Designing a minibinder against the copper-sensing repressor CsoR

The site on CsoR, a copper-sensing transcriptional repressor from Actinomycetota, posed a problem of mixed chemistry. Its helices presented basic, acidic and nonpolar side chains along an extended surface, which a 68-residue helical minibinder had to match in both shape and charge.

Target sequence: MTTDETATARDHAGGGHTGHGYLPEKDKFIRRLKLIEGQARGLQRMVEQEAYCIDILTQVSAMTKALESVGLGLLHDHMNHCVVEAARESDEAAAAKVDEAMKAITRLVKS

Starting binder: GEEELEKKLEEVAEKAEEGDPDAVEEEYELRKIYLKLQAKKVLEKALKINPKKFAFIYNKTKYELFGQ

Folding the sequences together gives this model.
């Protein structure tokens, strides 16, 4: 059954008990971060083994982009929550949250 | 359009998780493109609900992300 989908069962399936519907998204982010952790350990080994500097920089670049992909995914999820809030809210707080999200997106996308 | 981009992103993300360096680069670029499109959609919805509240944010973000 789907009680071990567990993620936000009240939101999607109701009934059962366990986690909630957002758990599959959370698990994906954690899995990616664990992979990035492994990349960092590989980089540590490269330095220990005195690998060629340019090869190290290539690995740093790859790890940086992998980490920024996690950040862009998190912002996507946050932005979806902001649109729901903006549709319901008519006050200044909703606009401030949307502006904050857009500033964060701009920072990551442009840099 | 967007559905095609989402499918491509899923495919590329799987390859990036396997360590393909070209896929890591492509995923990063596709996620930037996707997020820019989604930001535009979010702001367009907000603008329809309350133009006065969101006009400045919309115009500023459009300029920052698309050079308009």
């Amino acid at each position: 059954m789907t009680t071990d989908e567990t993620a936000t069962a009240r939101d999607h399936a109701g009934g059962g008990h366990t986690g909630h519907g957002y758990l599959p998204e959370k698990d994906k982010f954690i899995r990616r971060l664990k992979l990035i952790e492994g990349q960092a350990r590989g980089l540590q080994r490269m330095v220990e083994q005195e690998a060629y500097c340019i090869d190290i920089l290539t690995q740093v670049s790859a790890m940086t982009k992998a980490l920024e992909s996690v950040g862009l995914g998190l912002l996507h999820d946050h932005m979806n929550h902001c649109v729901v809030e903006a549709a319901r809210e008519s006050d200044e707080a909703a606009a401030a949250k949307v502006d904050e999200a857009m500033k964060a997106i701009t920072r990551l996308v442009k840099s | 359009g967007e559905e095609e981009l989402e499918k491509k992103l899923e495919e590329v993300a799987e390859k990036a998780e396997e360590g393909d360096p070209d896929a890591v680069e492509e995923e990063y670029e596709l996620r930037k493109i996707y997020l820019k499109l989604q930001a535009k959609k979010v702001l367009e919805k907000a603008l329809k609900i309350n133009p006065k509240k969101f006009a400045f944010i919309y115009n500023k973000t459009k300029y920052e992300l698309f050079g308009q």

All structures and outcomes described here were computed, and none was confirmed by experiment. Each candidate was made by swapping residues in the best design so far, called the template.

1. The first candidate was L43F/E64A. Relative to the starting template, its predicted affinity was lowered. Binder L43, on helix 2, had rested against target M102, and binder E64, on helix 3, against target T106. The candidate could not be placed reliably on the target, so its contacts were unknown. Crowding by the larger phenylalanine and loss of contact at the short alanine were both plausible causes. Neither swap was kept.

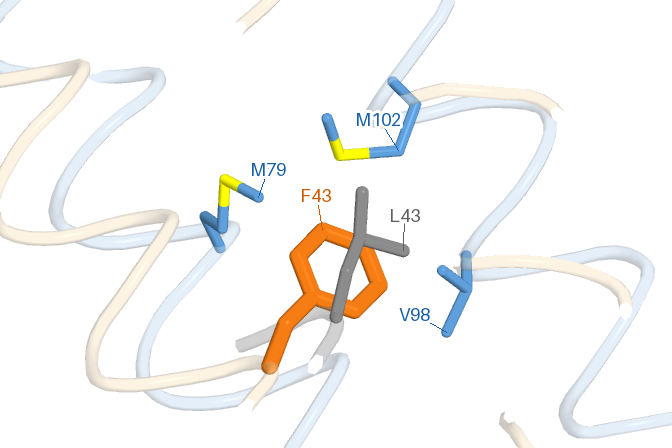
Binder swap L43F near target M79, V98 and M102, with the old side chain gray, the new one orange and the target residues blue. Here and below, any dashes link polar atoms that lie close in one sampled model; the text goes by what most predictions agree on, which may be fewer bonds.

2. For E17Q/E64F, predicted binding deteriorated sharply, and the template stayed. Binder E17, on helix 1, had formed a salt bridge with target R31 and lain against target R32 and L35. Glutamine has nearly the shape of glutamate but no charge to offer those arginines, while phenylalanine replaced the side chain that had met target T106 with a rigid ring. No dependable arrangement emerged, and either swap could have been responsible.

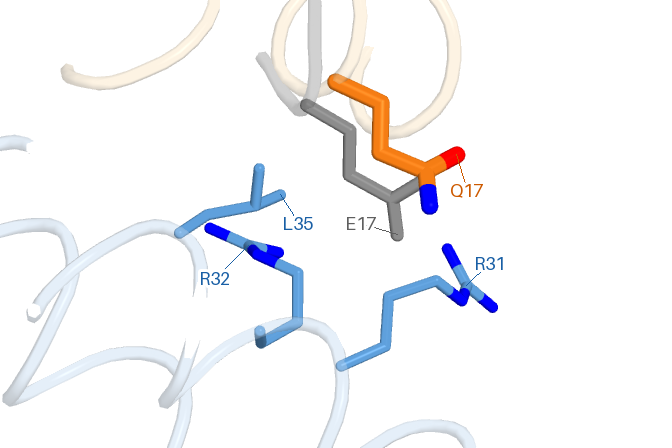
Binder swap E17Q, overlaid on the template's pose, with target R31, R32 and L35.

3. The prediction for P21L/F54Y was that binding went up. On helix 2, binder P21 had made no lasting contact, whereas leucine just reached target T58, Q59 and A62. On helix 3, tyrosine preserved the ring's contacts with target A95 and V98 and added a hydrogen bond to the A95 backbone. Binder Q38 also gained hydrogen bonds to target H76. The added contacts, or the removal of a proline from a helix, may have helped. Both swaps entered the template.

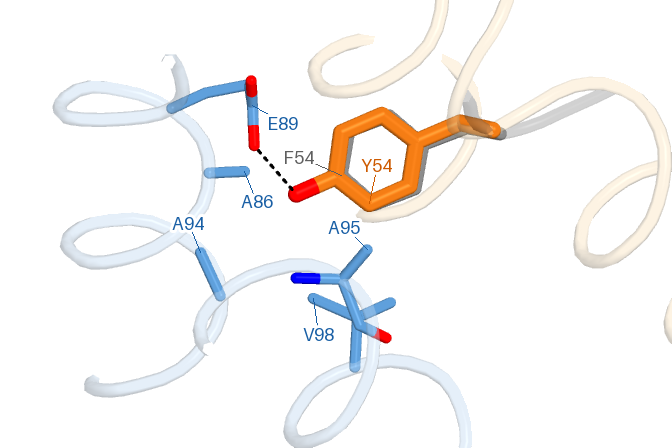
Binder swap F54Y among target A86, E89, A94, A95 and V98.

4. Introducing E17I/Y28I decreased the binder's predicted affinity. Isoleucine at binder position 17 still touched target R31 and R32 but could not make the glutamate's salt bridges. On helix 2, binder I28 remained against target K65, E68 and L72, without the tyrosine's hydrogen bond to E68. Nonpolar contact apparently failed to make up for lost polar interactions at one or both positions, and the pair was dropped.

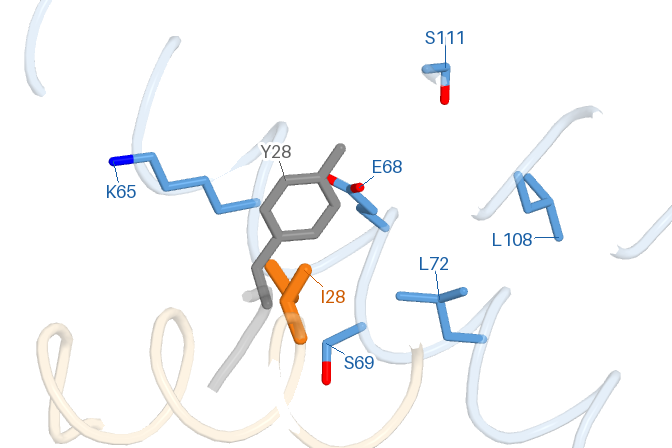
Binder swap Y28I with nearby target residues, including K65, E68, S69 and L72.

5. Next came V24I/I49R. Relative to the template, predicted affinity was raised. Binder I24, on helix 2, met the same target residues as valine had, A62, K65 and A66, and its extra carbon may have filled that space more snugly. At the far end of the helix, binder I49 had touched target A87 and E89, whereas arginine found no regular partner. Binder Q38 also lost its hydrogen bonds to the target. The contacts thus offered no clear explanation for the gain. This candidate became the template.

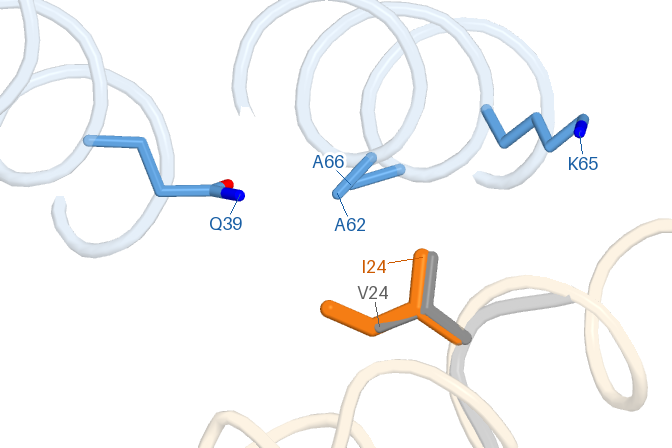
Binder swap V24I beside target Q39, A62, K65 and A66.

6. For A13W/I24W, modelled binding deteriorated. On helix 1, binder W13 lay against target R32, which alanine had only grazed. Binder W24, however, retained only target A66, giving up A62 and K65, and the neighboring binder E25 lost its salt bridge to target K65. Tryptophan was probably too bulky for a spot that accommodated valine and isoleucine, though its effect was not isolated. The template was unchanged.

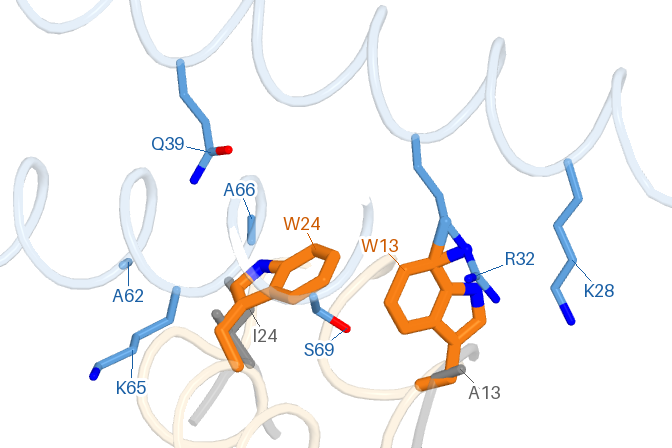
Binder swaps I24W and A13W with target residues including R32, A62, K65 and A66.

7. The call for E17Q/L43E was that predicted binding went far down. The swaps removed the charge that had paired binder position 17 with target R31 and put a carboxylate where binder L43 had met target M102. Burying a charge against methionine is generally costly, so either change could have hurt. Without a trustworthy model of the complex, this remained an inference, and both were discarded.

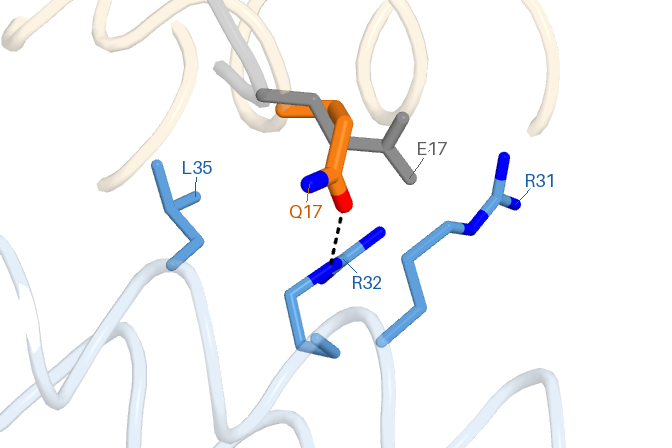
Binder swap E17Q next to target R31, R32 and L35.

8. Introducing R49F/I57A left predicted affinity about the same. Binder F49 settled against target A94 and A95, where arginine had lacked a consistent contact. On helix 3, shortening binder I57 to alanine gave up contact with target D99 and left only a glancing approach to target M102. A gain and a loss may have cancelled, or both may have mattered little. The template was retained.

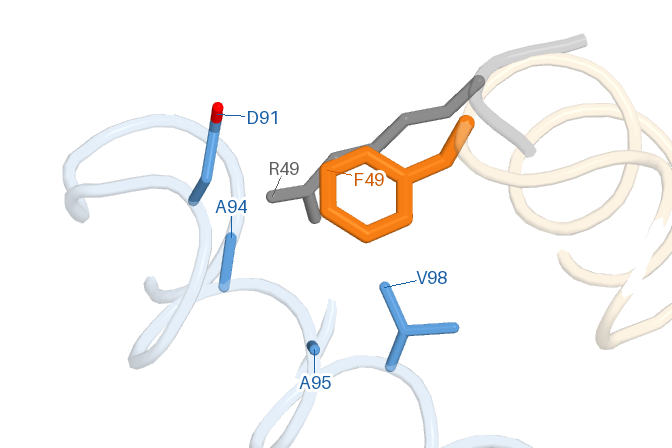
Binder swap R49F, with the old binder overlaid on the new pose, near target D91, A94, A95 and V98.

9. With L35M/Q38L, computed affinity was neither clearly raised nor lowered relative to the template. In the middle of helix 2, binder L35 had contacted target L75, H76 and I105. The longer, more flexible methionine kept these and also reached target L72 and V109. Binder L38 touched target H76 and M79, as glutamine had. The wider nonpolar contact brought no net benefit in this pairing, which was not carried forward.

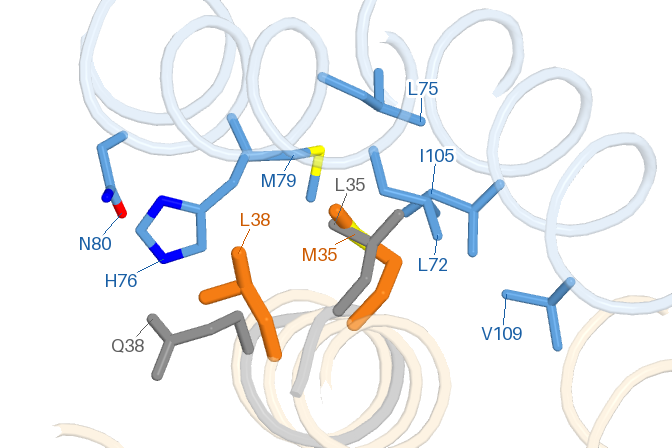
Binder swaps L35M and Q38L with target L72, L75, H76, M79, N80, I105 and V109.

10. For L35R/K53L, predicted binding deteriorated greatly. Arginine brought a charge to the binder position facing target L75, H76 and I105, a largely nonpolar patch. On helix 3, leucine removed the positive charge of binder K53, which had lain against target D91 and A95. The cost of stripping water from arginine was a plausible cause, but the modelled complex was too uncertain to show new contacts. Neither swap was adopted.

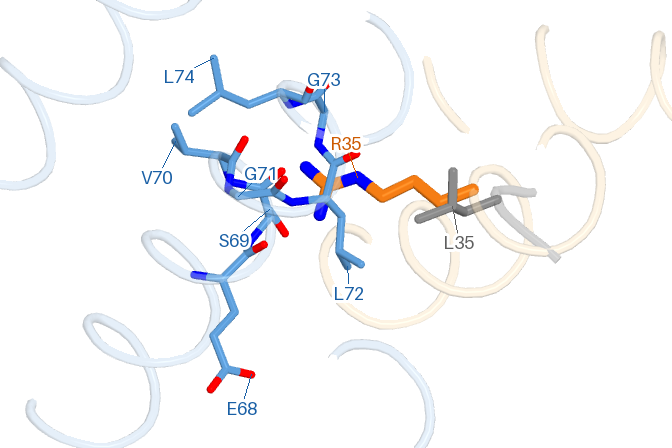
Binder swap L35R, overlaid on the template's pose, with target residues E68 through L74.

11. The prediction for Y34E/R49I was that binding stayed roughly flat. Binder E34, on helix 2, touched target H76 as tyrosine had, and position 49 had no persistent partner as either arginine or isoleucine. Binder Q38 gained hydrogen bonds to target N80 and the H76 backbone, without evident benefit. The aromatic ring at binder position 34 therefore seemed dispensable. The template stood.

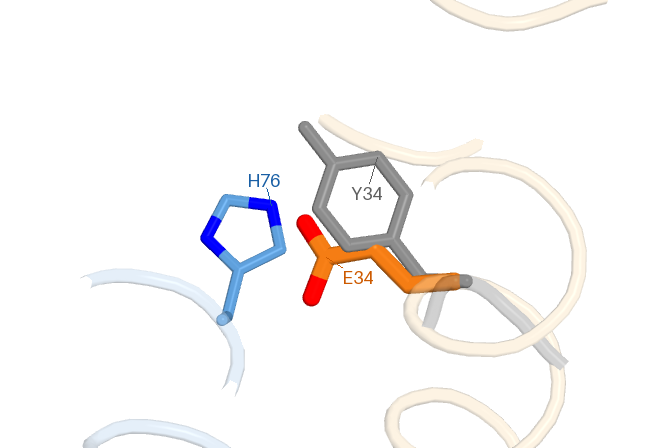
Binder swap Y34E beside target H76.

12. Introducing E27Q/R31I greatly decreased predicted affinity. Binder E27, on helix 2, had formed a salt bridge with target R32 and rested on target S69, and glutamine only brushed them. Isoleucine preserved the contacts of binder R31 with target S69 and L72 while removing a positive charge close to target R32. Since that should have eased repulsion, the lost salt bridge was the likelier cause, although the swaps were not tested separately. Both were set aside.

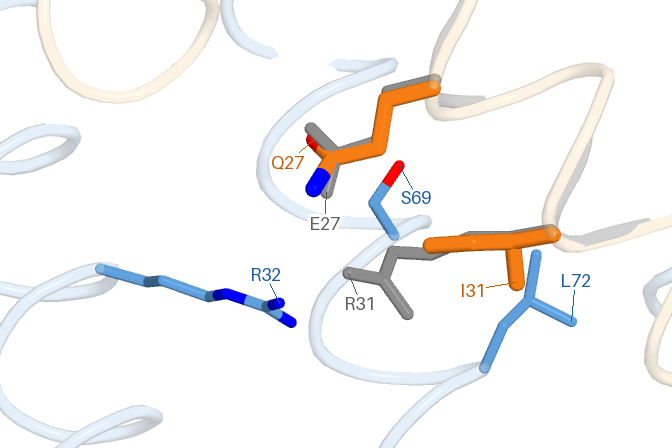
Binder swaps R31I and E27Q with target R32, S69 and L72.

13. The next candidate, K32R/L35Q, had lower predicted affinity than the template. On helix 2, binder R32 gave up the lysine's contact with target L72 but hydrogen-bonded to target S111 and the V109 backbone. Binder Q35 lay among target L72, L75, H76, I105 and V109 and bonded to the H76 backbone. The new hydrogen bonds may not have repaid the cost of burying an amide among nonpolar side chains. The swaps were not kept.

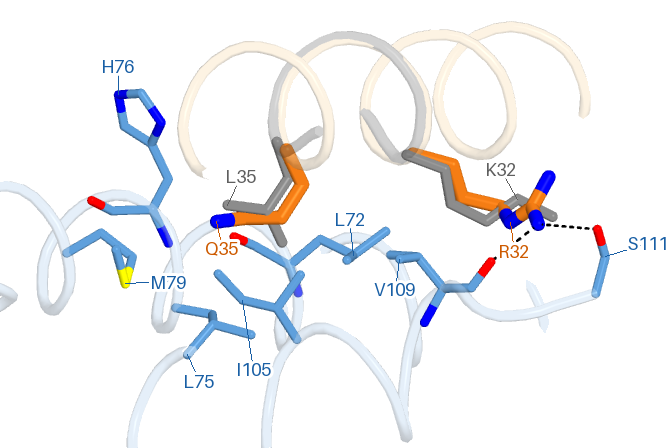
Binder swaps L35Q and K32R with target residues including L72, H76, I105, V109 and S111.

14. For L35S/K60F, computed binding deteriorated severely, leaving the template in place. The small, polar serine at binder position 35 lost target L75 and H76 and only skimmed target L72, I105 and V109. On helix 3, binder K60 had formed a salt bridge with target D99, albeit near the like charge of target K103, and phenylalanine found no stable contact. An underfilled hydrophobic patch and a lost charge pair could both have contributed.

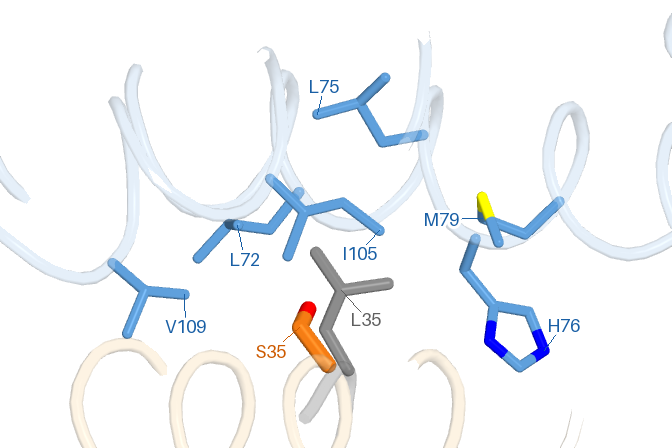
Binder swap L35S facing target L72, L75, H76, M79, I105 and V109.

15. The call for K32E/L35S was that predicted binding went far down. Serine again made only faint contact, here with target L72 and I105. Binder E32 stayed against target V109 but lost L72, and binder K36 lost its contact with target V109. A second large drop with a different accompanying swap pointed toward L35S as a shared cause. This pair was also rejected.

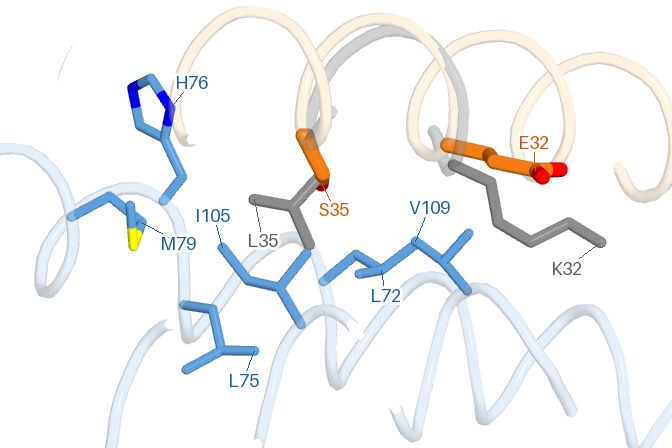
Binder swaps L35S and K32E with target L72, L75, H76, M79, I105 and V109.

16. Introducing L35M/Y54F increased predicted affinity. Binder M35 kept the leucine's contacts and extended to target L72, M79 and V109. Binder F54 gave up the hydrogen bond to the target A95 backbone but lay against target A94, A95 and V98. Nearby, binder R49 now hydrogen-bonded to the backbone of target A86, E89 and S90. Because L35M had brought no gain alongside Q38L, methionine alone could not be credited, and the fit around binder F54 and R49 may have contributed. Both swaps were kept.

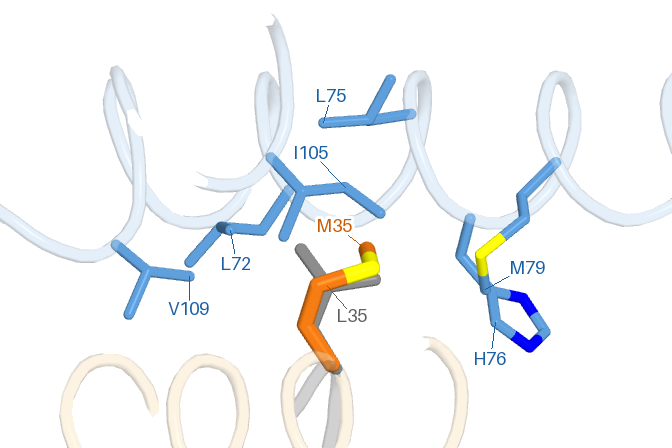
Binder swap L35M among target L72, L75, H76, M79, I105 and V109.

Candidate 16 was the best design overall and was predicted to bind far better than the start. It carried P21L/V24I/L35M/I49R, with position 54 back at phenylalanine.

Final binder: GEEELEKKLEEVAEKAEEGDLDAIEEEYELRKIYMKLQAKKVLEKALKRNPKKFAFIYNKTKYELFGQ

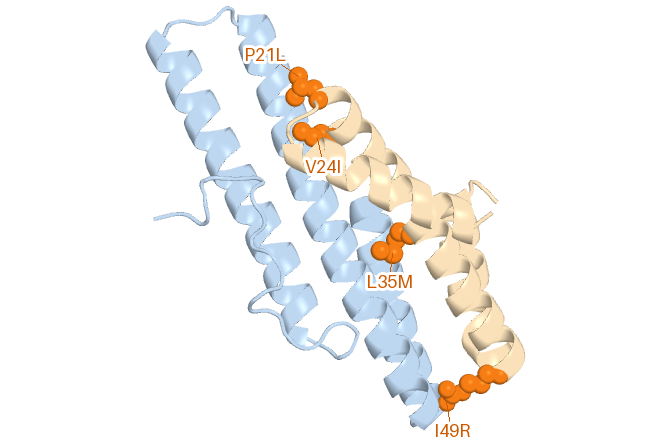
The final complex, with the target pale blue, the binder pale orange and the side chains that differ from the start as orange spheres.

Taken together, the predictions favored a nonpolar center flanked by matched charges, although every swap was tested in a pair and single-position preferences remained inferences. At the center, binder position 35 did best as leucine or methionine against target L75, H76 and I105. Binder A39, V42, L43 and T61 covered target M102, and an aromatic ring at binder position 54 met target A95 and V98.

At one flank, the favored designs kept binder E17 and E27 opposite target R31 and R32, binder Y28 beside target E68, and a medium-sized branched residue at position 24. At the other, binder R49 reached the target backbone and D91 in the final model, though that position had earlier tolerated nonpolar residues. The changes to avoid, by these predictions, were neutralizing binder E17 or E27, placing tryptophan at 24, replacing L43 with phenylalanine or glutamate, and putting a polar or charged side chain at 35, even one that added a hydrogen bond.